Side-chain replacements in a nanobody directed at ribosomal protein bL21

The surface covered by the nanobody comprised hydrophobic strand residues and an adjoining loop of the large ribosomal subunit protein bL21 from Bacillus cereus. All structures and changes in binding were computed from modelled interfaces, and none was measured.

Target sequence: MYAIIETGGKQIKVEAGQAIYIEKLDVEAGETVTFDKVLFVGGENVKVGSPVVEGATVTAKVEKQGRAKKIIVFKYKAKKNNRKKQGHRQPYTKLVVEAINA

Starting nanobody: EVQLVESGGGLVQPGGSLTLSCAASGSTSDIIFTAWYRQAPGKKRELVAGIQSGGTLNYMDSVKGRFTISRDNAKNSVYLQMNSLRAEDTAVYYCAAFALDSYGRLLKYWGQGTLVTVSS

Co-folded model of the target and the binder:
């Protein structure tokens, strides 16, 4: 069984037991997050959203908060005065999907 | 992009049979679910039967045992065999395809519909 959910303006295909990485949520490790924007449920019983599958949810446990690997791009744009170094690490929340409740 | 063309609708007596066909063309490899929907006058469009890319079949309760969905991958076609037709099966039948694009978004495609009338 899988679901397609919408969170943070993005759609994600998920299965129970799967680790997923989404845009940072304000949550703590060990908390349970519920996603209620389920667009499609596939597997033994199909449910199609119009636009969402009513009453369907996906629950996931927060594993950690983190940041993507740092990427630094050095260019001779450093000749342009006051430009700051372009190091950036995208914050994310890692979750493990516990259940698809459809 | 996916294009869907339905055929096989018509007038049939109660207890009769019809076979609906849905031919798909375009980017059909991204399809995860192909289904027949129907809409009777004044009613909401409802899912009748579907087939997932992995072969799993789905039916609404009122058509189980009477309708059979099947697929011919060589022809990119999906069929709905409708047996033991009843007046309540009268509707426009639509083929629908659901696909995931390269960004993981769910895309929906619809045919123009084919009319099925079950009447004495």
């Amino acid at each position: 069984m899988y679901a397609i959910i919408e969170t943070g303006g993005k759609q994600i295909k998920v299965e129970a037991g799967q680790a997923i990485y989404i845009e940072k949520l304000d949550v703590e490790a060990g908390e349970t997050v519920t996603f209620d924007k389920v667009l499609f449920v596939g597997g033994e019983n199909v449910k199609v959203g119009s636009p969402v599958v009513e009453g369907a949810t996906v629950t996931a446990k927060v594993e950690k908060q983190g940041r993507a690997k740092k990427i630094i791009v050095f260019k001779y744009k450093a000749k342009k005065n006051n430009r700051k170094k372009q190091g950036h690490r995208q914050p994310y929340t890692k979750l493990v999907v516990e259940a698809i409740n459809a | 992009e996916v294009q869907l063309v339905e055929s096989g609708g018509g007038l049939v007596q109660p207890g009769g049979s019809l076979t609906l066909s849905c031919a798909a063309s375009g980017s059909t490899s991204d399809i995860i679910f192909t289904a027949w929907y129907r809409q009777a006058p004044g009613k909401k469009r409802e899912l009748v039967a579907g087939i997932q890319s992995g072969g799993t079949l789905n039916y609404m309760d009122s058509v189980k045992g009477r309708f059979t969905i099947s697929r011919d991958n060589a022809k990119n076609s999906v069929y709905l065999q409708m047996n033991s037709l009843r007046a309540e099966d009268t509707a426009v039948y639509y083929c629908a395809a659901f696909a995931l694009d390269s960004y993981g978004r769910l895309l929906k495609y619809w045919g123009q519909g084919t009319l099925v009338t079950v009447s004495s």

Residues were numbered sequentially along each chain, without an antibody scheme. Initially, binder Ile32 and Phe33 in CDR1 and Phe98, Leu100 and Leu106 in CDR3 together covered target Ile4, Phe40, Val46 and Val48. In CDR2, Gln52 and Asn58 hydrogen-bonded to the backbone of the target loop. Each variant was made from the best design up to that point, termed the parent, and all replacements were in the binder.

The binder with Gly104Pro in CDR3 was predicted to outbind the starting design. Glycine had only grazed target Gln11, whereas proline packed against it, and binder Leu106 gained contact with target Leu39. The ring probably helped by adding surface and restricting the loop backbone. This variant became the parent.

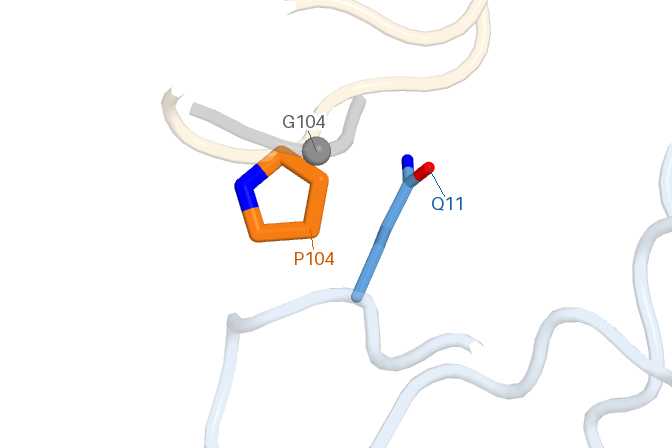
Gly104Pro beside target Gln11, with the old side chain in gray, the new one in orange and the target in blue. In every panel, a dashed line is a polar contact in that particular model; the discussion ignores those that don't recur across predictions.

The model suggested that Gln52Glu in CDR2 severely hindered recognition of the target. Glutamate kept the hydrogen bond to the backbone of target Gly43, but exchanged packing on Gly43 and Val46 for packing and a hydrogen bond with target Tyr2. Although binder Leu47 reached target Val46, binder Phe33 lost target Val48, and binder Asn58 lost its bond to target Glu44. A charged group may be poorly suited to this site against the loop. Gln52 was retained.

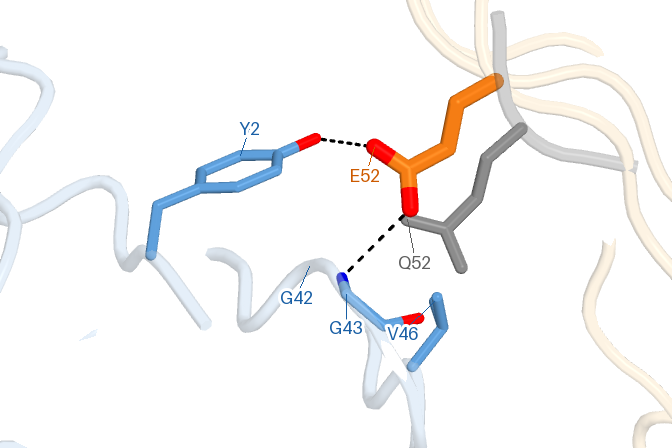
Gln52Glu with target Tyr2, Gly42, Gly43 and Val46.

Introducing Asn58Asp into CDR2 raised the predicted affinity. Both residues rested against target Val46, but the hydrogen bond moved from the backbone of target Glu44 to that of Val46. A carboxylate readily accepts a bond from a backbone amide, and the new attachment may have held the loop more favorably. Asp58 was carried forward.

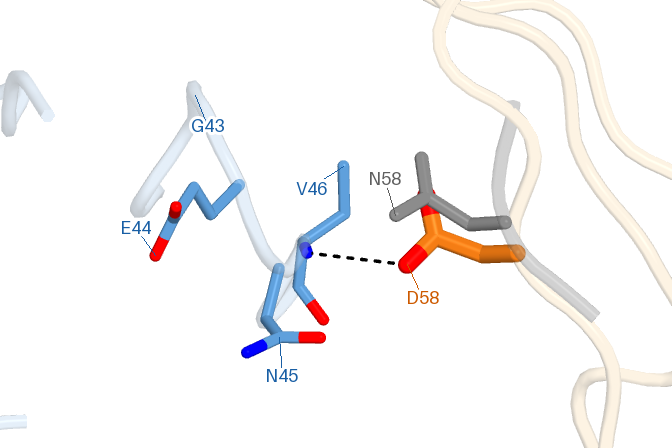
Asn58Asp alongside the target loop from Gly43 to Val46.

The computed effect of combining Phe33Leu, Asp58Ser and Pro104Gly was to reduce binding relative to the parent. Leu33 still met target Phe40 and Val46 but fell short of Val48, and Ser58 lacked the bond to the Val46 backbone. With glycine back at 104, binder Leu106 no longer reached target Leu39. Smaller side chains thus thinned the interface in several places, and the loss could not be assigned to any one of them. The parent was kept.

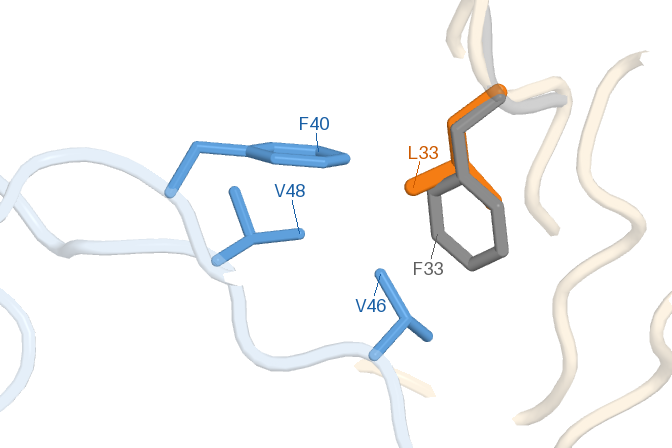
Phe33Leu with target Phe40, Val46 and Val48.

The binder carrying Gln52Tyr, Asp58Leu and Lys108Asn was predicted to underperform the parent by a wide margin. In the parent, Gln52 and Asp58 bonded to the backbone of target Gly43 and Val46, while Lys108 in CDR3 only brushed target Gly49. The variant could not be placed reliably on the target and was dropped. Exchanging the polar CDR2 anchors for a bulky ring and a hydrocarbon side chain was a plausible cause.

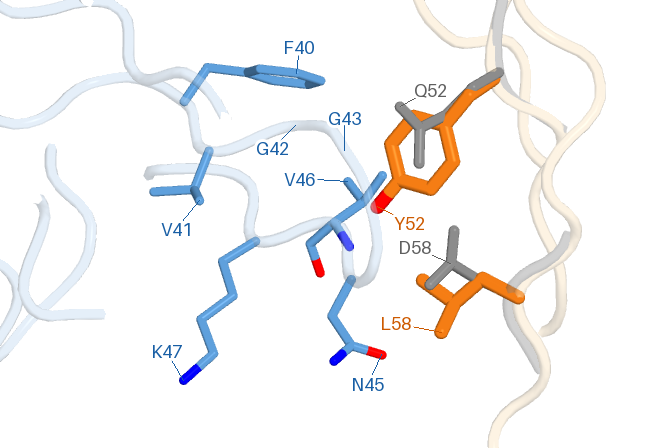
Gln52Tyr and Asp58Leu, superimposed on the parent's pose, near target Phe40, Gly43, Asn45 and Val46.

According to the model, Tyr103Ser in CDR3 did not appreciably affect recognition. Neither side chain made a persistent contact with the target, so the aromatic ring appeared dispensable. The parent retained tyrosine.

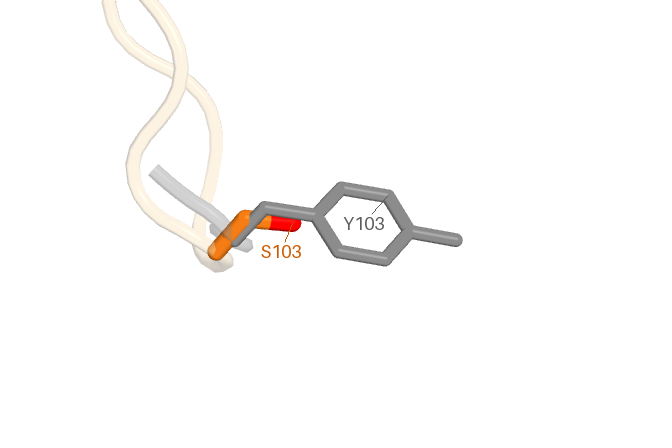
Tyr103Ser, with no target residue near enough to be drawn.

Introducing Ile32Leu, Phe33Ser and Leu106Tyr together sharply lowered the expected affinity. The original residues converged on target Phe40, with Phe33 also covering target Val46 and Val48, and Leu106 covering target Ile4 and Leu39. No dependable arrangement of the complex emerged for the variant. Removing a ring from one side of this hydrophobic cluster while adding one to the other may have spoiled its fit, although the individual effects were not separated. None of the replacements was kept.

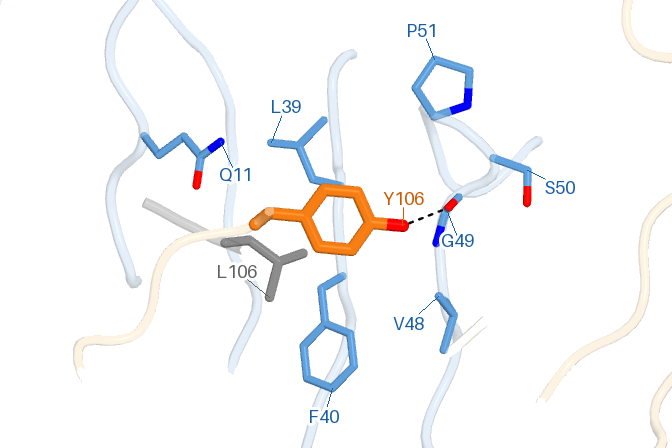
Leu106Tyr with target residues including Gln11, Leu39, Phe40 and Val48.

The modelled consequence of Leu100Lys in CDR3 was a large reduction in binding. Leucine had lain against target Ile4, whereas the position of the lysine variant on the target was uncertain. Because this was the only replacement, it marked position 100 as sensitive, presumably because burying a charge against a hydrophobic strand residue is costly. Leu100 was retained.

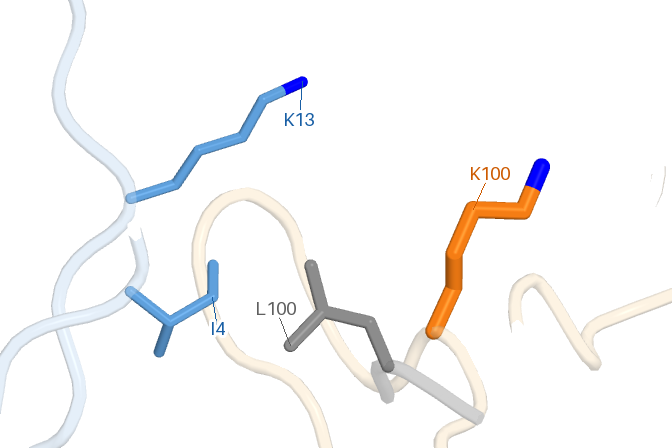
Leu100Lys with target Ile4 and Lys13.

The binder with Asp58Ser alone was predicted to match the parent. Serine gave up the hydrogen bond to the backbone of target Val46 and most of the packing there, so the contacts did not explain the tolerance. The result suggested that the earlier decline with Phe33Leu, Asp58Ser and Pro104Gly owed more to position 33, position 104 or both. Asp58 remained in the parent.

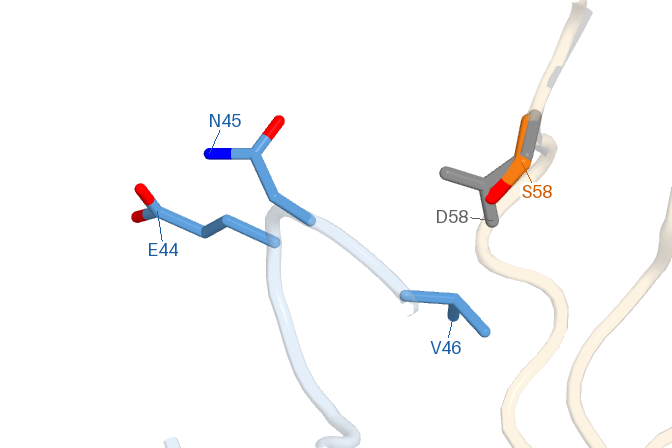
Asp58Ser beside target Glu44, Asn45 and Val46.

The model indicated that Gly54Asp, Asp58Lys and Tyr103Leu jointly enhanced recognition. Lys58 preserved the packing and backbone bond at target Val46 and added a hydrogen bond to target Asn45, although binder Gln52 ceased to pack against target Gly43. Positions 54 in CDR2 and 103 in CDR3 made no lasting target contact before or after. Lysine, with its long aliphatic stem and terminal donor, was therefore the likeliest contributor, but this variant did not isolate it. All three replacements entered the parent.

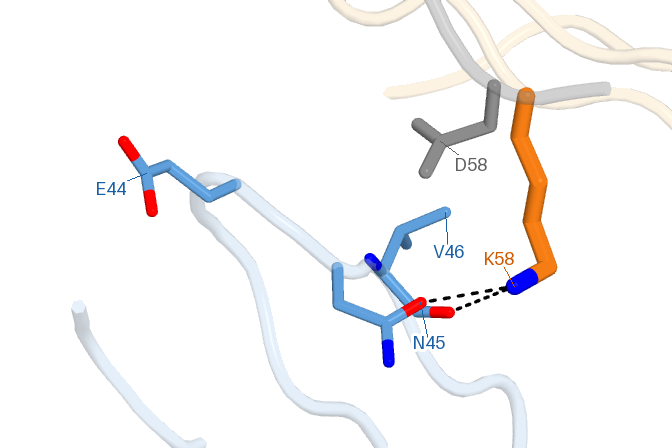
Asp58Lys beside target Glu44, Asn45 and Val46.

Introducing Arg105Gln into CDR3 left the predicted affinity about the same. Arginine had made only glancing contact with target Gln11, and glutamine packed against it more fully without evident benefit. The positive charge at this position seemed unnecessary. The parent was unchanged.

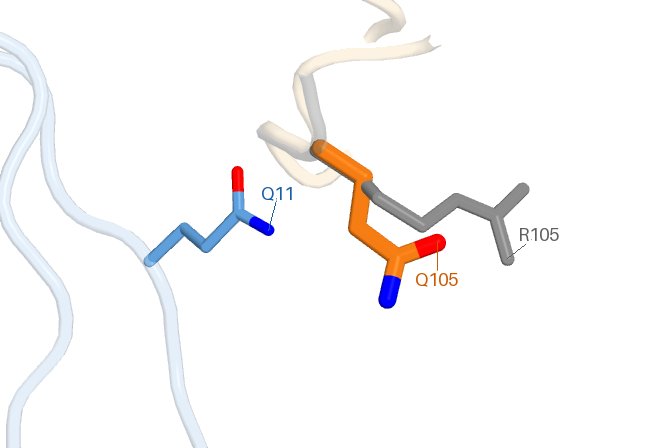
Arg105Gln next to target Gln11.

Relative to the parent, the computed effect of Lys58Ser was to reduce binding. Serine lost the hydrogen bonds to target Asn45 and the Val46 backbone and scarcely reached Val46. A new bond from binder Lys108 to the backbone of target Gly49 did not compensate. Since serine had earlier matched aspartate, this result supported a specific contribution from lysine, perhaps through Asn45. Lys58 was kept.

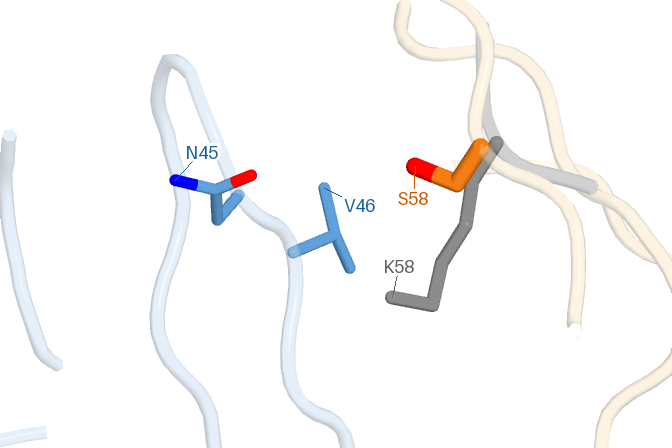
Lys58Ser with target Asn45 and Val46.

The binder with Ile32Leu, Thr56Ser and Pro104Asn was predicted to fall far short of the parent. Ile32 had packed against target Phe40, whereas leucine only skimmed target Tyr2, Ile4 and Phe40. Ser56 in CDR2 lost threonine's faint contacts with target Gly43 and Glu44, and Asn104 brushed target Ile4 and Gln11 where proline had brushed Gln11, Ile12 and Lys13. Binder Lys58 also lost its bond to the target Val46 backbone, while binder Lys108 gained one to target Gly49. Altered branching at 32 and a freer CDR3 could both have contributed. The variant was discarded.

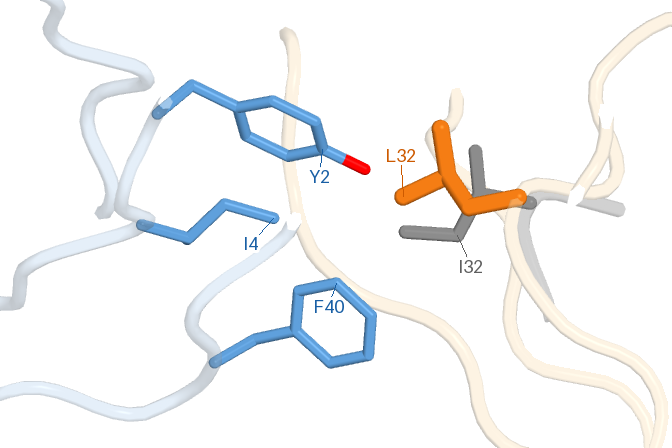
Ile32Leu with target Tyr2, Ile4 and Phe40.

The model suggested that Arg105Gly strongly hindered recognition. In place of arginine's light contact with target Gln11, the glycine backbone bonded to target Glu6. Binder Leu100 and Leu103 now engaged Gln11, while binder Leu106 lost its backbone bond to that residue and its packing on target Leu39. Binder Lys58 again lost its bond to target Val46 as Lys108 gained one to target Gly49. Given that glutamine was tolerated, the flexibility of glycine probably allowed CDR3 to rearrange unfavorably. Arg105 was retained.

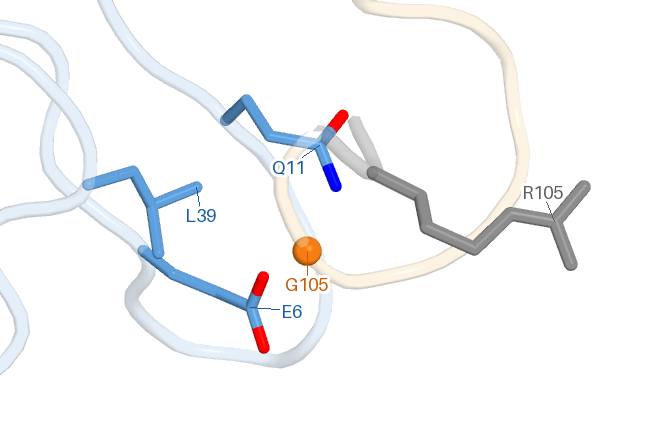
Arg105Gly, with the parent superimposed on the variant's pose, near target Glu6, Gln11 and Leu39.

Introducing Lys58Ile, Leu100Phe and Pro104Tyr greatly lowered the expected affinity. The parent residues had contacted target Asn45 and Val46, Ile4, and the strand around Gln11, respectively, but the variant yielded no trustworthy binding geometry. An isoleucine side chain cannot form hydrogen bonds, and the aromatic rings may have crowded CDR3, though neither explanation could be checked against contacts. The parent was kept.

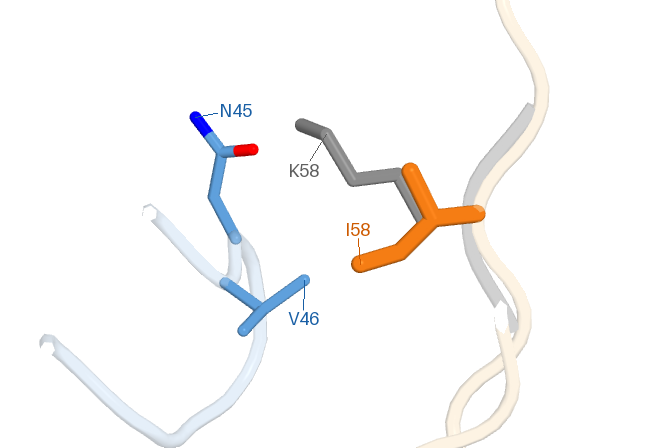
Lys58Ile, superimposed on the parent's pose, near target Asn45 and Val46.

The modelled effect of Ile32Val, Phe33Asn and Leu106Ile was a large reduction in binding. The nanobody shifted, with Val32 and Asn33 leaving target Phe40 and resting on Val48. Ile106 kept target Phe40 and its backbone bond to Gln11 but lost Ile4 and Leu39. Binder Asn33, Tyr37 and Leu47 engaged target Ser50, while binder Gln52 and Lys58 lost their bonds to target Gly43 and Asn45. A smaller, more polar CDR1 surface may have been unable to hold the original position. The variant was not adopted.

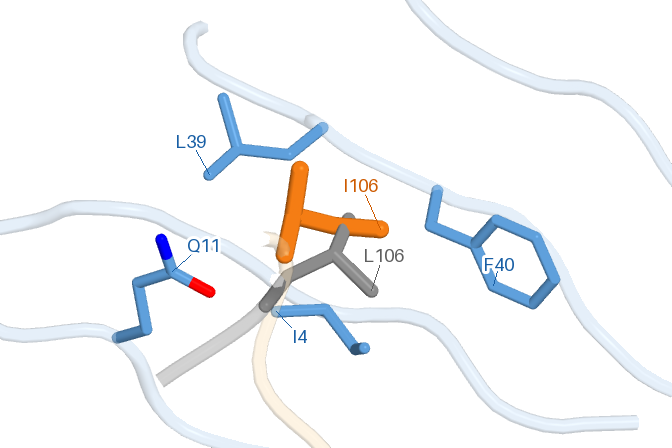
Leu106Ile with target Ile4, Gln11, Leu39 and Phe40.

The best design overall carried Gly54Asp, Asn58Lys, Tyr103Leu and Gly104Pro relative to the starting nanobody. It was predicted to bind far better than the start, and its interface was modelled with confidence.

Final nanobody: EVQLVESGGGLVQPGGSLTLSCAASGSTSDIIFTAWYRQAPGKKRELVAGIQSDGTLKYMDSVKGRFTISRDNAKNSVYLQMNSLRAEDTAVYYCAAFALDSLPRLLKYWGQGTLVTVSS

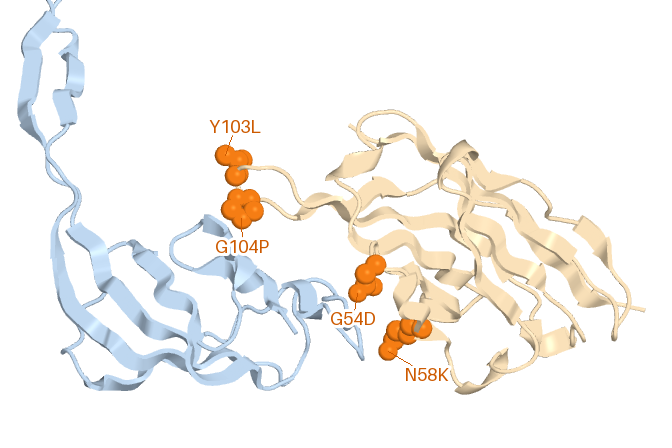
The final complex, with the target in pale blue, the binder in pale orange and side chains that differ from the start as orange spheres.

Taken together, the predictions favored closely fitting hydrophobic side chains over the target's nonpolar patch. Binder Ile32 lay on target Phe40, Phe33 spanned target Phe40, Val46 and Val48, Leu100 met target Ile4, and Leu106 covered target Ile4, Leu39 and Phe40 while its backbone bonded to Gln11. Binder Phe98, on target Val48, was never varied, and positions 32, 33 and 106 were changed only in combinations, so their individual requirements remained inferred.

Along the target loop, the predictions favored long hydrogen-bonding side chains, namely neutral glutamine at binder position 52 and lysine at 58. In CDR3 they favored proline at 104, accepted arginine or glutamine at 105, and appeared permissive at 103. They argued against glutamate at 52, lysine at 100, glycine at 105, and combined changes in the size, branching or polarity of the binder residues surrounding target Phe40.